Designing a minibinder against a DUF4406 domain-containing protein

Our target is a DUF4406 domain-containing protein, with this sequence: MTDKPLLILIAGPYRSGAGGDPRAMAANLARLEAAAWPVFAAGHLPVIGEWVALPVLRSAGAGPTDPLADRVLYPTADRLLAHCDAVLRLPGDSAGADQDVATARRRGLPVYRDPAEIPRRTPQETA

We start from this 90-residue minibinder: DDEEELEEEEEELREEMEDEDASEEYRGNLRLFLRLLRVIAEIFREFIEEFGDIENSERAAAIVIRVRLWLLRKFRKLARRAREAQRRRR

A model of the two together, with the target as the first chain:
């Protein structure tokens, strides 16, 4: 139970396991985005590193398989996580998501594996 | 004309903050979202220092605007879904 909204990083596979296939990466992104709703419904704010990093790559004329992608995707997630209150780690092999979890644990932040584990925000509706 | 669209969307958010009928829960989420937009601007500044050339300040401003607008659209979609779900439960 918490009085304040949390900023929660959703971490999971994006490029991992996709083999450079745009459809597989799009499916991975859709799975990340599908978890945004339960986080928001619990009273918190979701953030996905790809929401920030992909526009950066596109503006540089690059896609997620470009050599530049590692220099944008990983630092974006790391910089966002410095401001987050928790991580939601979705299933699937992902070196990037494993790094996010390791960073969160070093900072003493909660790491949730399922949206149902996320504490619902206490309603503060009387005004 | 992404800058103009962003200004319109941000003004709508400010009006929602001042709406007497808005819940404190929504206002809290909105304040956190506005903080996230500022963090993103700082992240971009760091990328420009790493990847930059002489034209980076104008290009960075355009990229930051595009990212903020894209995230604002994601936030609004979630917020509309939450409001719709609340209305259906009443």
């Amino acid at each position: 139970m918490t009085d304040k909204p949390l900023l929660i990083l959703i971490a999971g596979p994006y490029r991992s396991g996709a083999g450079g296939d745009p459809r597989a990466m799009a499916a991975n992104l859709a799975r990340l985005e599908a978890a945004a709703w339960p986080v928001f419904a619990a009273g918190h704010l979701p953030v996905i590193g790809e929401w920030v990093a992909l526009p950066v790559l596109r503006s540089a004329g690059a896609g997620p398989t470009d050599p530049l992608a590692d220099r944008v995707l990983y630092p974006t997630a790391d910089r966002l996580l410095a401001h987050c209150d928790a991580v939601l780690r979705l299933p699937g092999d992902s070196a990037g998501a494993d790094q996010d979890v390791a960073t969160a644990r070093r900072r003493g932040l909660p790491v949730y594996r399922d949206p149902a584990e996320i504490p619902r925000r206490t309603p503060q509706e009387t005004a | 004309d992404d800058e103009e669209e962003l200004e319109e969307e941000e003004e709508e958010l400010r009006e929602e903050m001042e709406d007497e009928d808005a819940s404190e829960e929504y206002r809290g989420n909105l304040r956190l979202f506005l903080r996230l937009l500022r963090v993103i601007a700082e992240i971009f500044r760091e990328f420009i220092e790493e990847f930059g050339d002489i034209e980076n300040s104008e290009r960075a401003a355009a990229i930051v605007i595009r990212v903020r607008l894209w995230l604002l659209r994601k936030f609004r979609k979630l917020a509309r879904r939450a409001r719709e779900a609340q209305r259906r439960r009443r």

Every structure and outcome here is a computed prediction, and none has been tested by experiment.

The first design makes the substitutions F33Y+I43Y in the binder's second helix. Benchmarked against the starting design, it ranks far lower for predicted binding. Originally, F33 rests on the target's L45, and I43 on the target's R79 and L80. With the tyrosines, no reliable bound arrangement emerges. An added hydroxyl at 33 or a bulky ring at 43 may fit these snug sites poorly, but we cannot separate the two. The starting design remains the current lead.

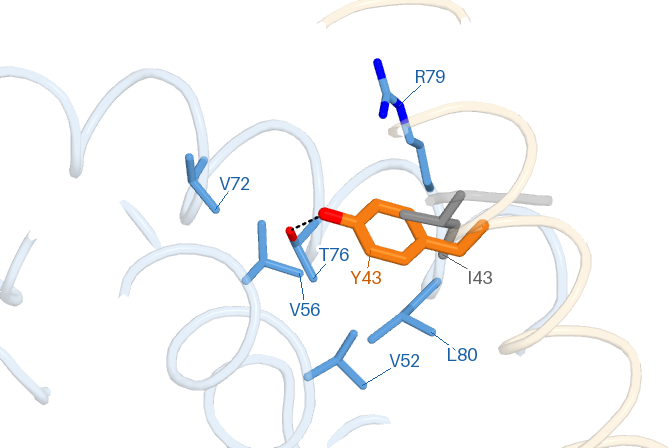
I43Y beside target residues T76, R79 and L80, with the old side chain gray, the new one orange and the target's residues blue. Here and below, any dashes link polar atoms that lie close in one sampled model; the text goes by what most predictions agree on, which may be fewer bonds.

Next comes A60M, in the third helix. This variant is predicted to associate with the target more readily than the current lead. The alanine makes no consistent contact, while the longer methionine just grazes the target's V56 and S59. Nearby, the binder's F47 gains V56 and its I63 gains P55, although other contacts drop away. The benefit may come from a resettling of this nonpolar patch as much as from the methionine's own contacts. We carry A60M forward.

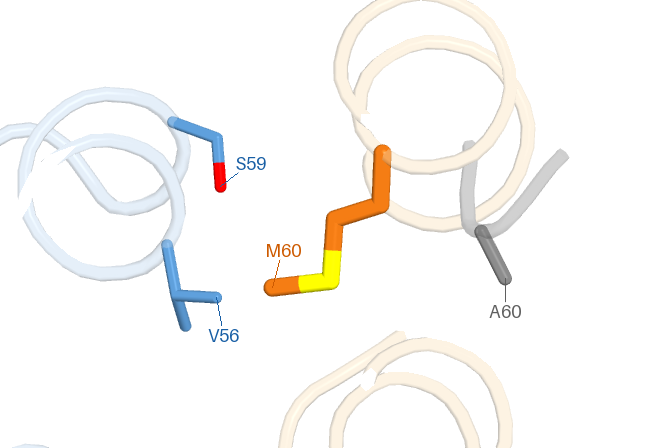
A60M with the target's V56 and S59.

Now take E24I, at the start of the second helix. With it present, the binder's hold on the target is expected to stay about the same. The glutamate only brushes the target's R121, and the isoleucine lies against the target's T126 instead. One peripheral contact seems as good as another, and we keep E24.

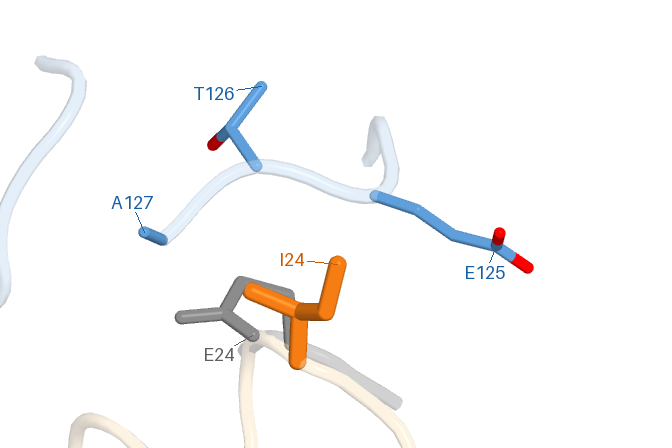
E24I with the target's E125, T126 and A127.

The next design is E24R+L36E+F75E. Here the substitutions lower predicted binding sharply, and the binder finds no convincing placement. In the current lead, L36 on the second helix sits against the target's strand residues L7, L45 and V47, and F75 on the third covers the target's F40 and L45. Burying a carboxylate means stripping away its water, so the glutamates are likelier culprits than the peripheral arginine, though none is isolated. We keep none of them.

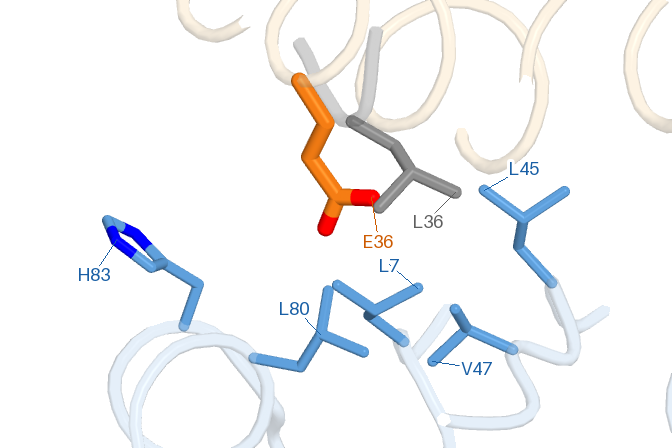
L36E, laid onto the earlier design's pose, with the target's L7, L45 and V47.

What about F75K on its own? Following this substitution, the modelled complex is much less stable. Where the phenylalanine covers the target's F40 and L45, the lysine loses L45 and scarcely reaches F40. A flexible, charged chain is probably a poor replacement for a flat ring on this greasy surface. F75 stays.

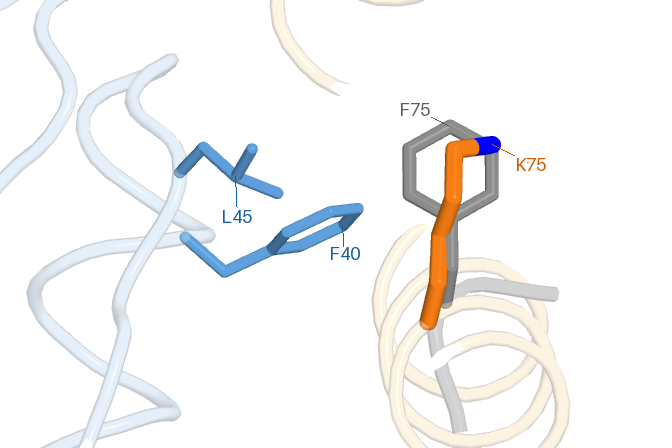
F75K with the target's F40 and L45.

We turn to I43F+E46V+R59K. Benchmarked against the current lead, this variant ranks far lower for computed binding. On the second helix, F43 trades the target's L80 for T76, and V46 gives up the glutamate's salt bridge to the target's R79. On the third, K59 loses the arginine's hydrogen bond to the backbone of the target's S59. Any of these could contribute, though this is another large drop with a ring at 43. The current lead stands.

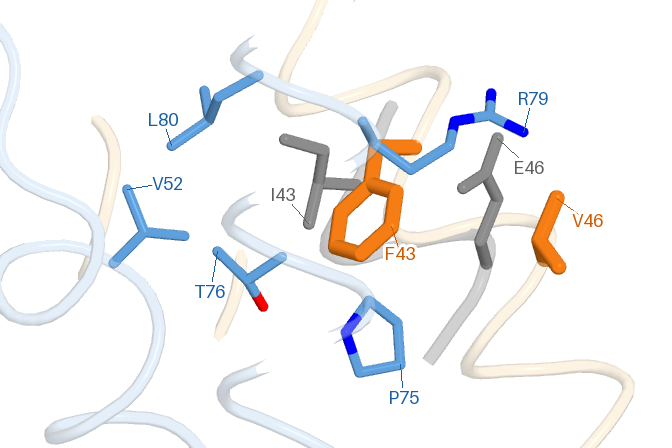
I43F+E46V with the target's T76, R79 and L80.

The design L72I+A79V alters the third helix. It is predicted to associate more readily than the current lead. Position 72 has no lasting target contact with either side chain. At 79, both alanine and valine meet the target's F40, and the neighboring binder residue L78 regains a contact with the target's P46. Valine may cover the aromatic ring more fully, but the pair is tested together, and we carry both forward.

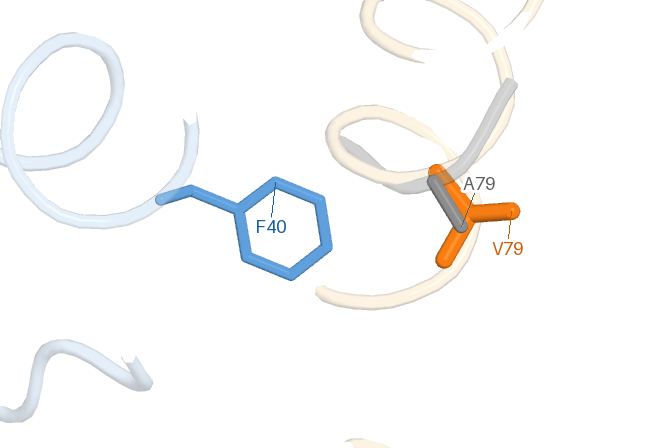
A79V with the target's F40.

Consider F44I+A82N, one substitution in each contacting helix. With these in place, the predicted hold on the target is essentially unchanged. I44 meets the target's V52 and V56 just as the phenylalanine does, and N82 keeps the alanine's contacts with the target's W37 and F40. Position 44 apparently can do without a ring, and 82 may be exposed enough to accept an amide. Neither is adopted.

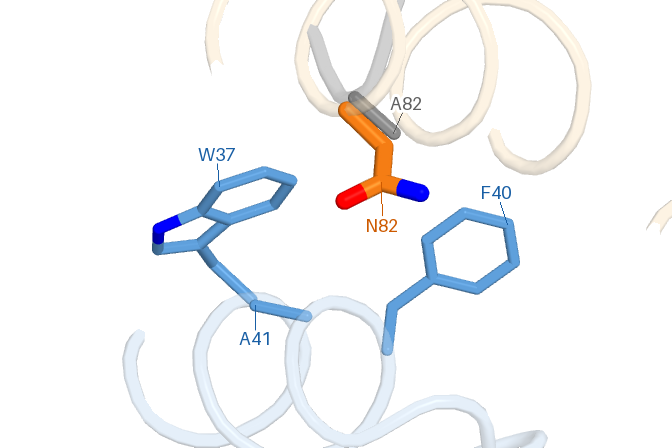
A82N with the target's W37, F40 and A41.

We return to binder position 75 with F75Y. Here the substitution keeps predicted binding steady. Tyrosine lies on the target's F40 and L45, as phenylalanine does. Set beside the lysine result, this suggests that the ring's broad nonpolar face is what matters, and that there is room for a hydroxyl. We stay with F75.

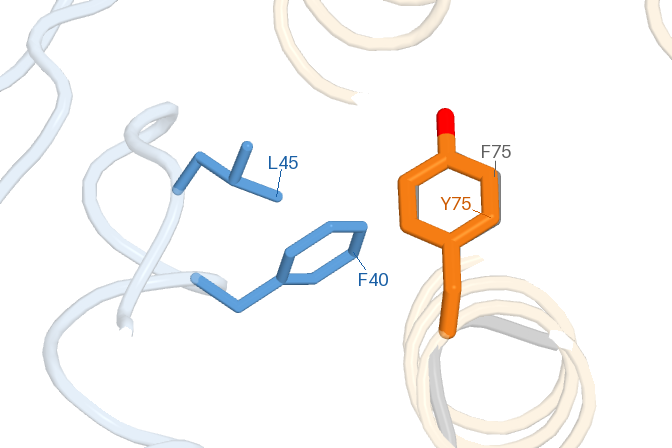
F75Y with the target's F40 and L45.

Next is V39I, in the second helix. Following this substitution, the modelled complex is about equally stable. Both branched side chains rest against the target's H83, and the extra carbon finds no new partner, which may be why it adds nothing. V39 remains.

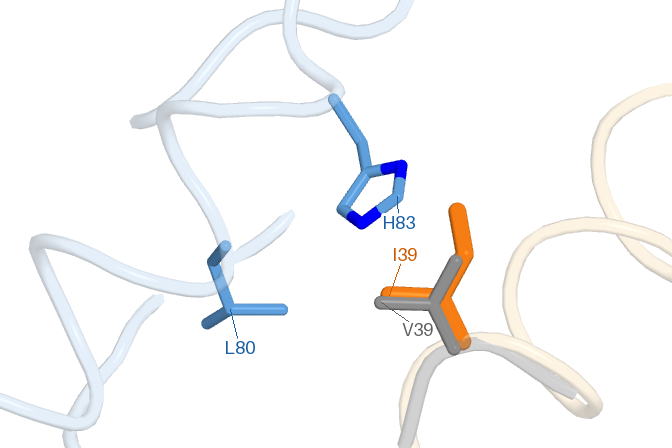
V39I with the target's L80 and H83.

Now we try L78K+R81Y, toward the end of the third helix. Benchmarked against the current lead, it ranks far lower for predicted binding. Leucine touches the target's W37, F40 and P46, whereas lysine keeps only F40. Y81 still meets W37, but the binder's V79 and A82 lose contacts, and its K74 loses a salt bridge to the target's E33. This end of the helix seems to loosen, plausibly because of the charge at 78, although the tyrosine may share the responsibility. Both are dropped.

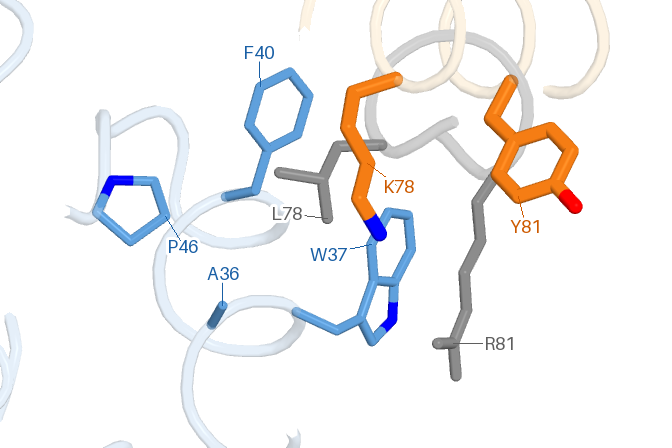
L78K+R81Y with the target's A36, W37, F40 and P46.

Back on the second helix, we have L36F+V39T. This variant is predicted to associate less readily than the current lead. F36 keeps the target's L7 and V47 but exchanges L45 for L80, while T39 still meets the target's H83. The binder's I40 also loses the target's V52. The larger ring may nudge the helix out of place, though the more polar threonine could also carry a cost. We keep neither.

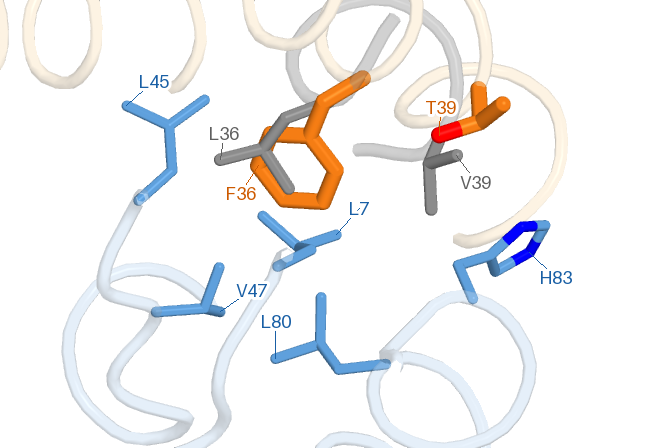
L36F+V39T with the target's L7, L45, V47, L80 and H83.

The next design changes that same leucine alone, as L36M. With methionine present, the binder's hold is expected to stay much as it is. The target's L7, L45 and V47 all remain in contact. A flexible nonpolar chain close to leucine in size can presumably adapt to this site. L36 stays.

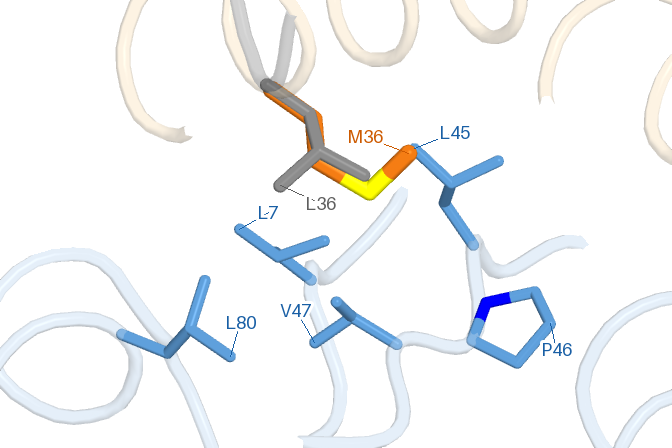
L36M with the target's L7, L45 and V47.

Then comes F33L+E46T+R59L. Here the substitutions lower predicted binding. The smaller L33 hardly reaches the target's L45, and the binder's L36 slips off the target's L7 and L45. T46 and L59 still touch the target's R79 and S59, respectively, but without the salt bridge or the hydrogen bond. The binder's N29 also loses its hydrogen bond to the target's R121. Packing and polar contacts erode together, so we cannot single out a cause. The current lead is unchanged.

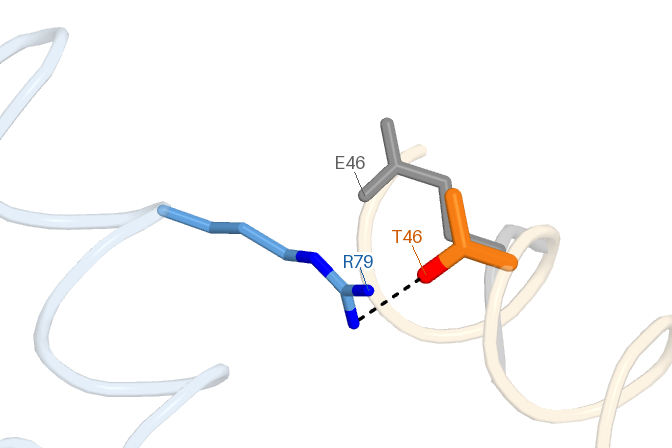
E46T with the target's R79.

Now look at E50Q+R59K+R90A. Following these substitutions, the computed complex is about equally stable. On the second helix, Q50 gives up the glutamate's salt bridges to the target's R71 and R79, perhaps cheaply because such pairs compete with water. This time K59 preserves the backbone hydrogen bond to the target's S59, so lysine there need not be harmful. Position 90, the binder's last residue, makes no steady contact either way. None is carried forward.

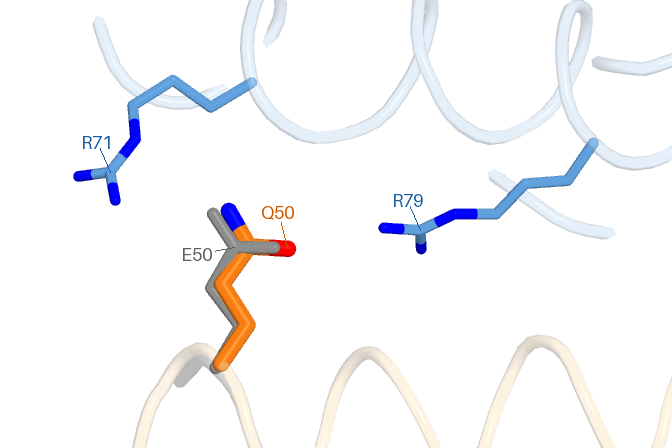
E50Q with the target's R71 and R79.

The design E25V+F44I+K74R touches both contacting helices. Benchmarked against the current lead, it ranks about equally for predicted binding. V25 shifts its packing to the target's P123 and E125 but keeps the hydrogen bond to R121, which uses the binder's backbone. I44 retains the target's V52 and loses V56. R74 stays on the target's W51 without the salt bridge to E33, and the binder's R59 loses its hydrogen bond. These contacts appear dispensable or offset, and the current lead stands.

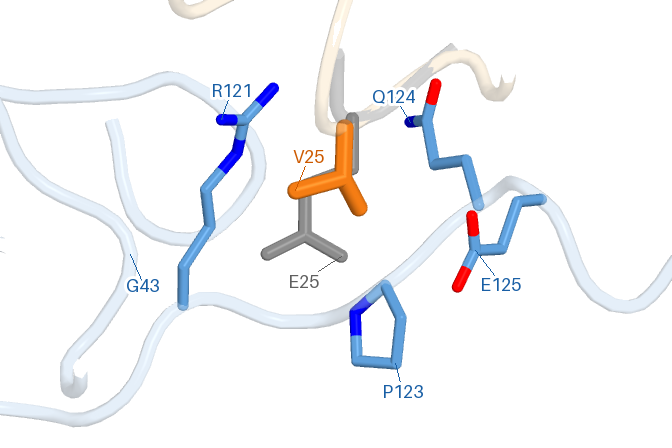
E25V with the target's R121, P123 and E125.

Next we have S23P+E49R+F51I. This variant is predicted to associate more readily than the current lead. Neither P23, in the loop before the second helix, nor R49, within that helix, makes a steady target contact. At the helix's far end, I51 keeps the target's L68 and releases R71. Nearby, the binder's N56 gains the target's A60, and the binder's M60 settles on the target's S59. The smaller side chain may let this end sit closer, and proline may stiffen the loop, but the contacts do not identify a cause. All three go forward.

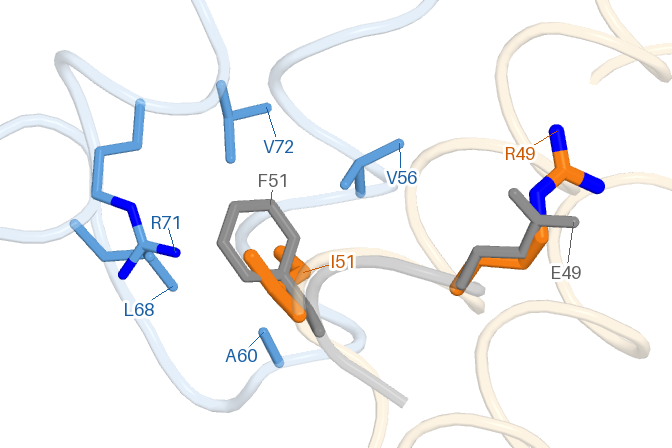
F51I+E49R with the target's L68, R71 and V72.

Consider N29Q, early in the second helix. With it present, the binder's hold is predicted to loosen. Asparagine hydrogen-bonds to the target's R121, while the longer glutamine bonds instead to the backbone of the target's F40 and H44. The binder's E25 lets go of R121, and its L36 loses the target's L7. The new bonds, even with added salt bridges elsewhere, seem not to repay that disturbance. We keep N29.

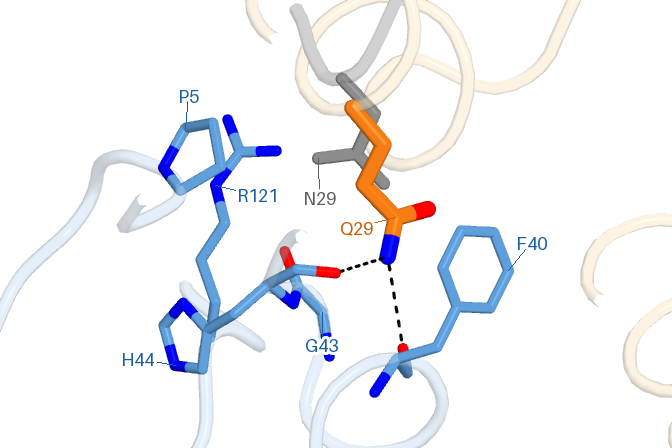
N29Q with the target's F40, G43, H44 and R121.

We also have N29H+E46Q+W70Y. Here the substitutions lower predicted binding. H29 likewise abandons the target's R121, bonding to the backbone of G43 and H44, and the binder's L36 loses the target's L7 and L45. Q46 meets the target's R79 with a hydrogen bond in place of a salt bridge, while Y70, on the third helix, stays on the target's W51. The resemblance to N29Q points toward position 29, without clearing the other substitutions. None is adopted.

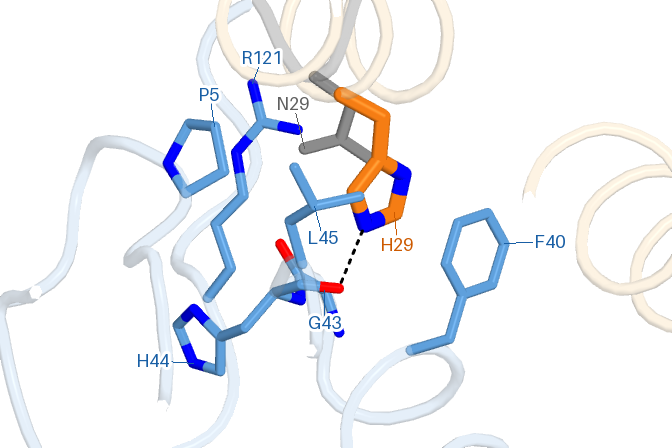
N29H with the target's F40, G43, H44 and R121.

The best design overall therefore carries S23P+E49R+F51I+A60M+L72I+A79V. It ranks far above the starting design for predicted binding, with a confidently modelled interface.

Its sequence is: DDEEELEEEEEELREEMEDEDAPEEYRGNLRLFLRLLRVIAEIFREFIREIGDIENSERMAAIVIRVRLWLIRKFRKLVRRAREAQRRRR

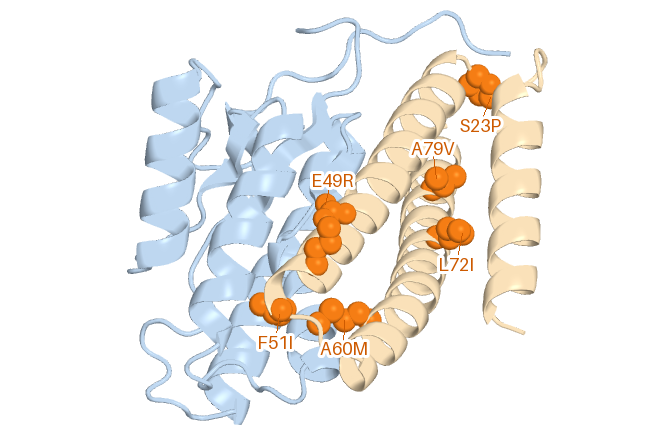
The whole final complex, with the target pale blue, the binder pale orange and the side chains that differ from the start as orange spheres.

So what does this target want from a binder? The predictions favor two helices that lay well-fitted nonpolar side chains across its surface. Binder positions 32, 33 and 36 gather around the target's L45, with leucine or methionine suiting 36 and phenylalanine retained at 33. Position 75 favors an aromatic ring, phenylalanine or tyrosine, over the target's F40 and L45. Beside it, leucine at 78 and valine at 79 cover the target's W37 and F40 patch. Isoleucine at 43 fits against the target's R79 and L80, and nonpolar residues at 40, 44 and 47 cover its V52 and V56. At the edge, the predictions favor methionine at 60 and, as part of a group of substitutions, isoleucine at 51.

Among the binder's polar residues, they favor the short N29, bonded to the target's R121. E46, paired with the target's R79, also looks worth keeping, although it is never changed alone. The salt bridges from binder positions 50 and 74 seem expendable.

The predictions argue against charge at binder position 75 and against larger side chains at 29. With less certainty, because these substitutions come in groups, they also argue against charge at 36 or 78 and rings at 36 or 43. Across these designs, a new contact seems worth having only when it leaves the central nonpolar packing in place.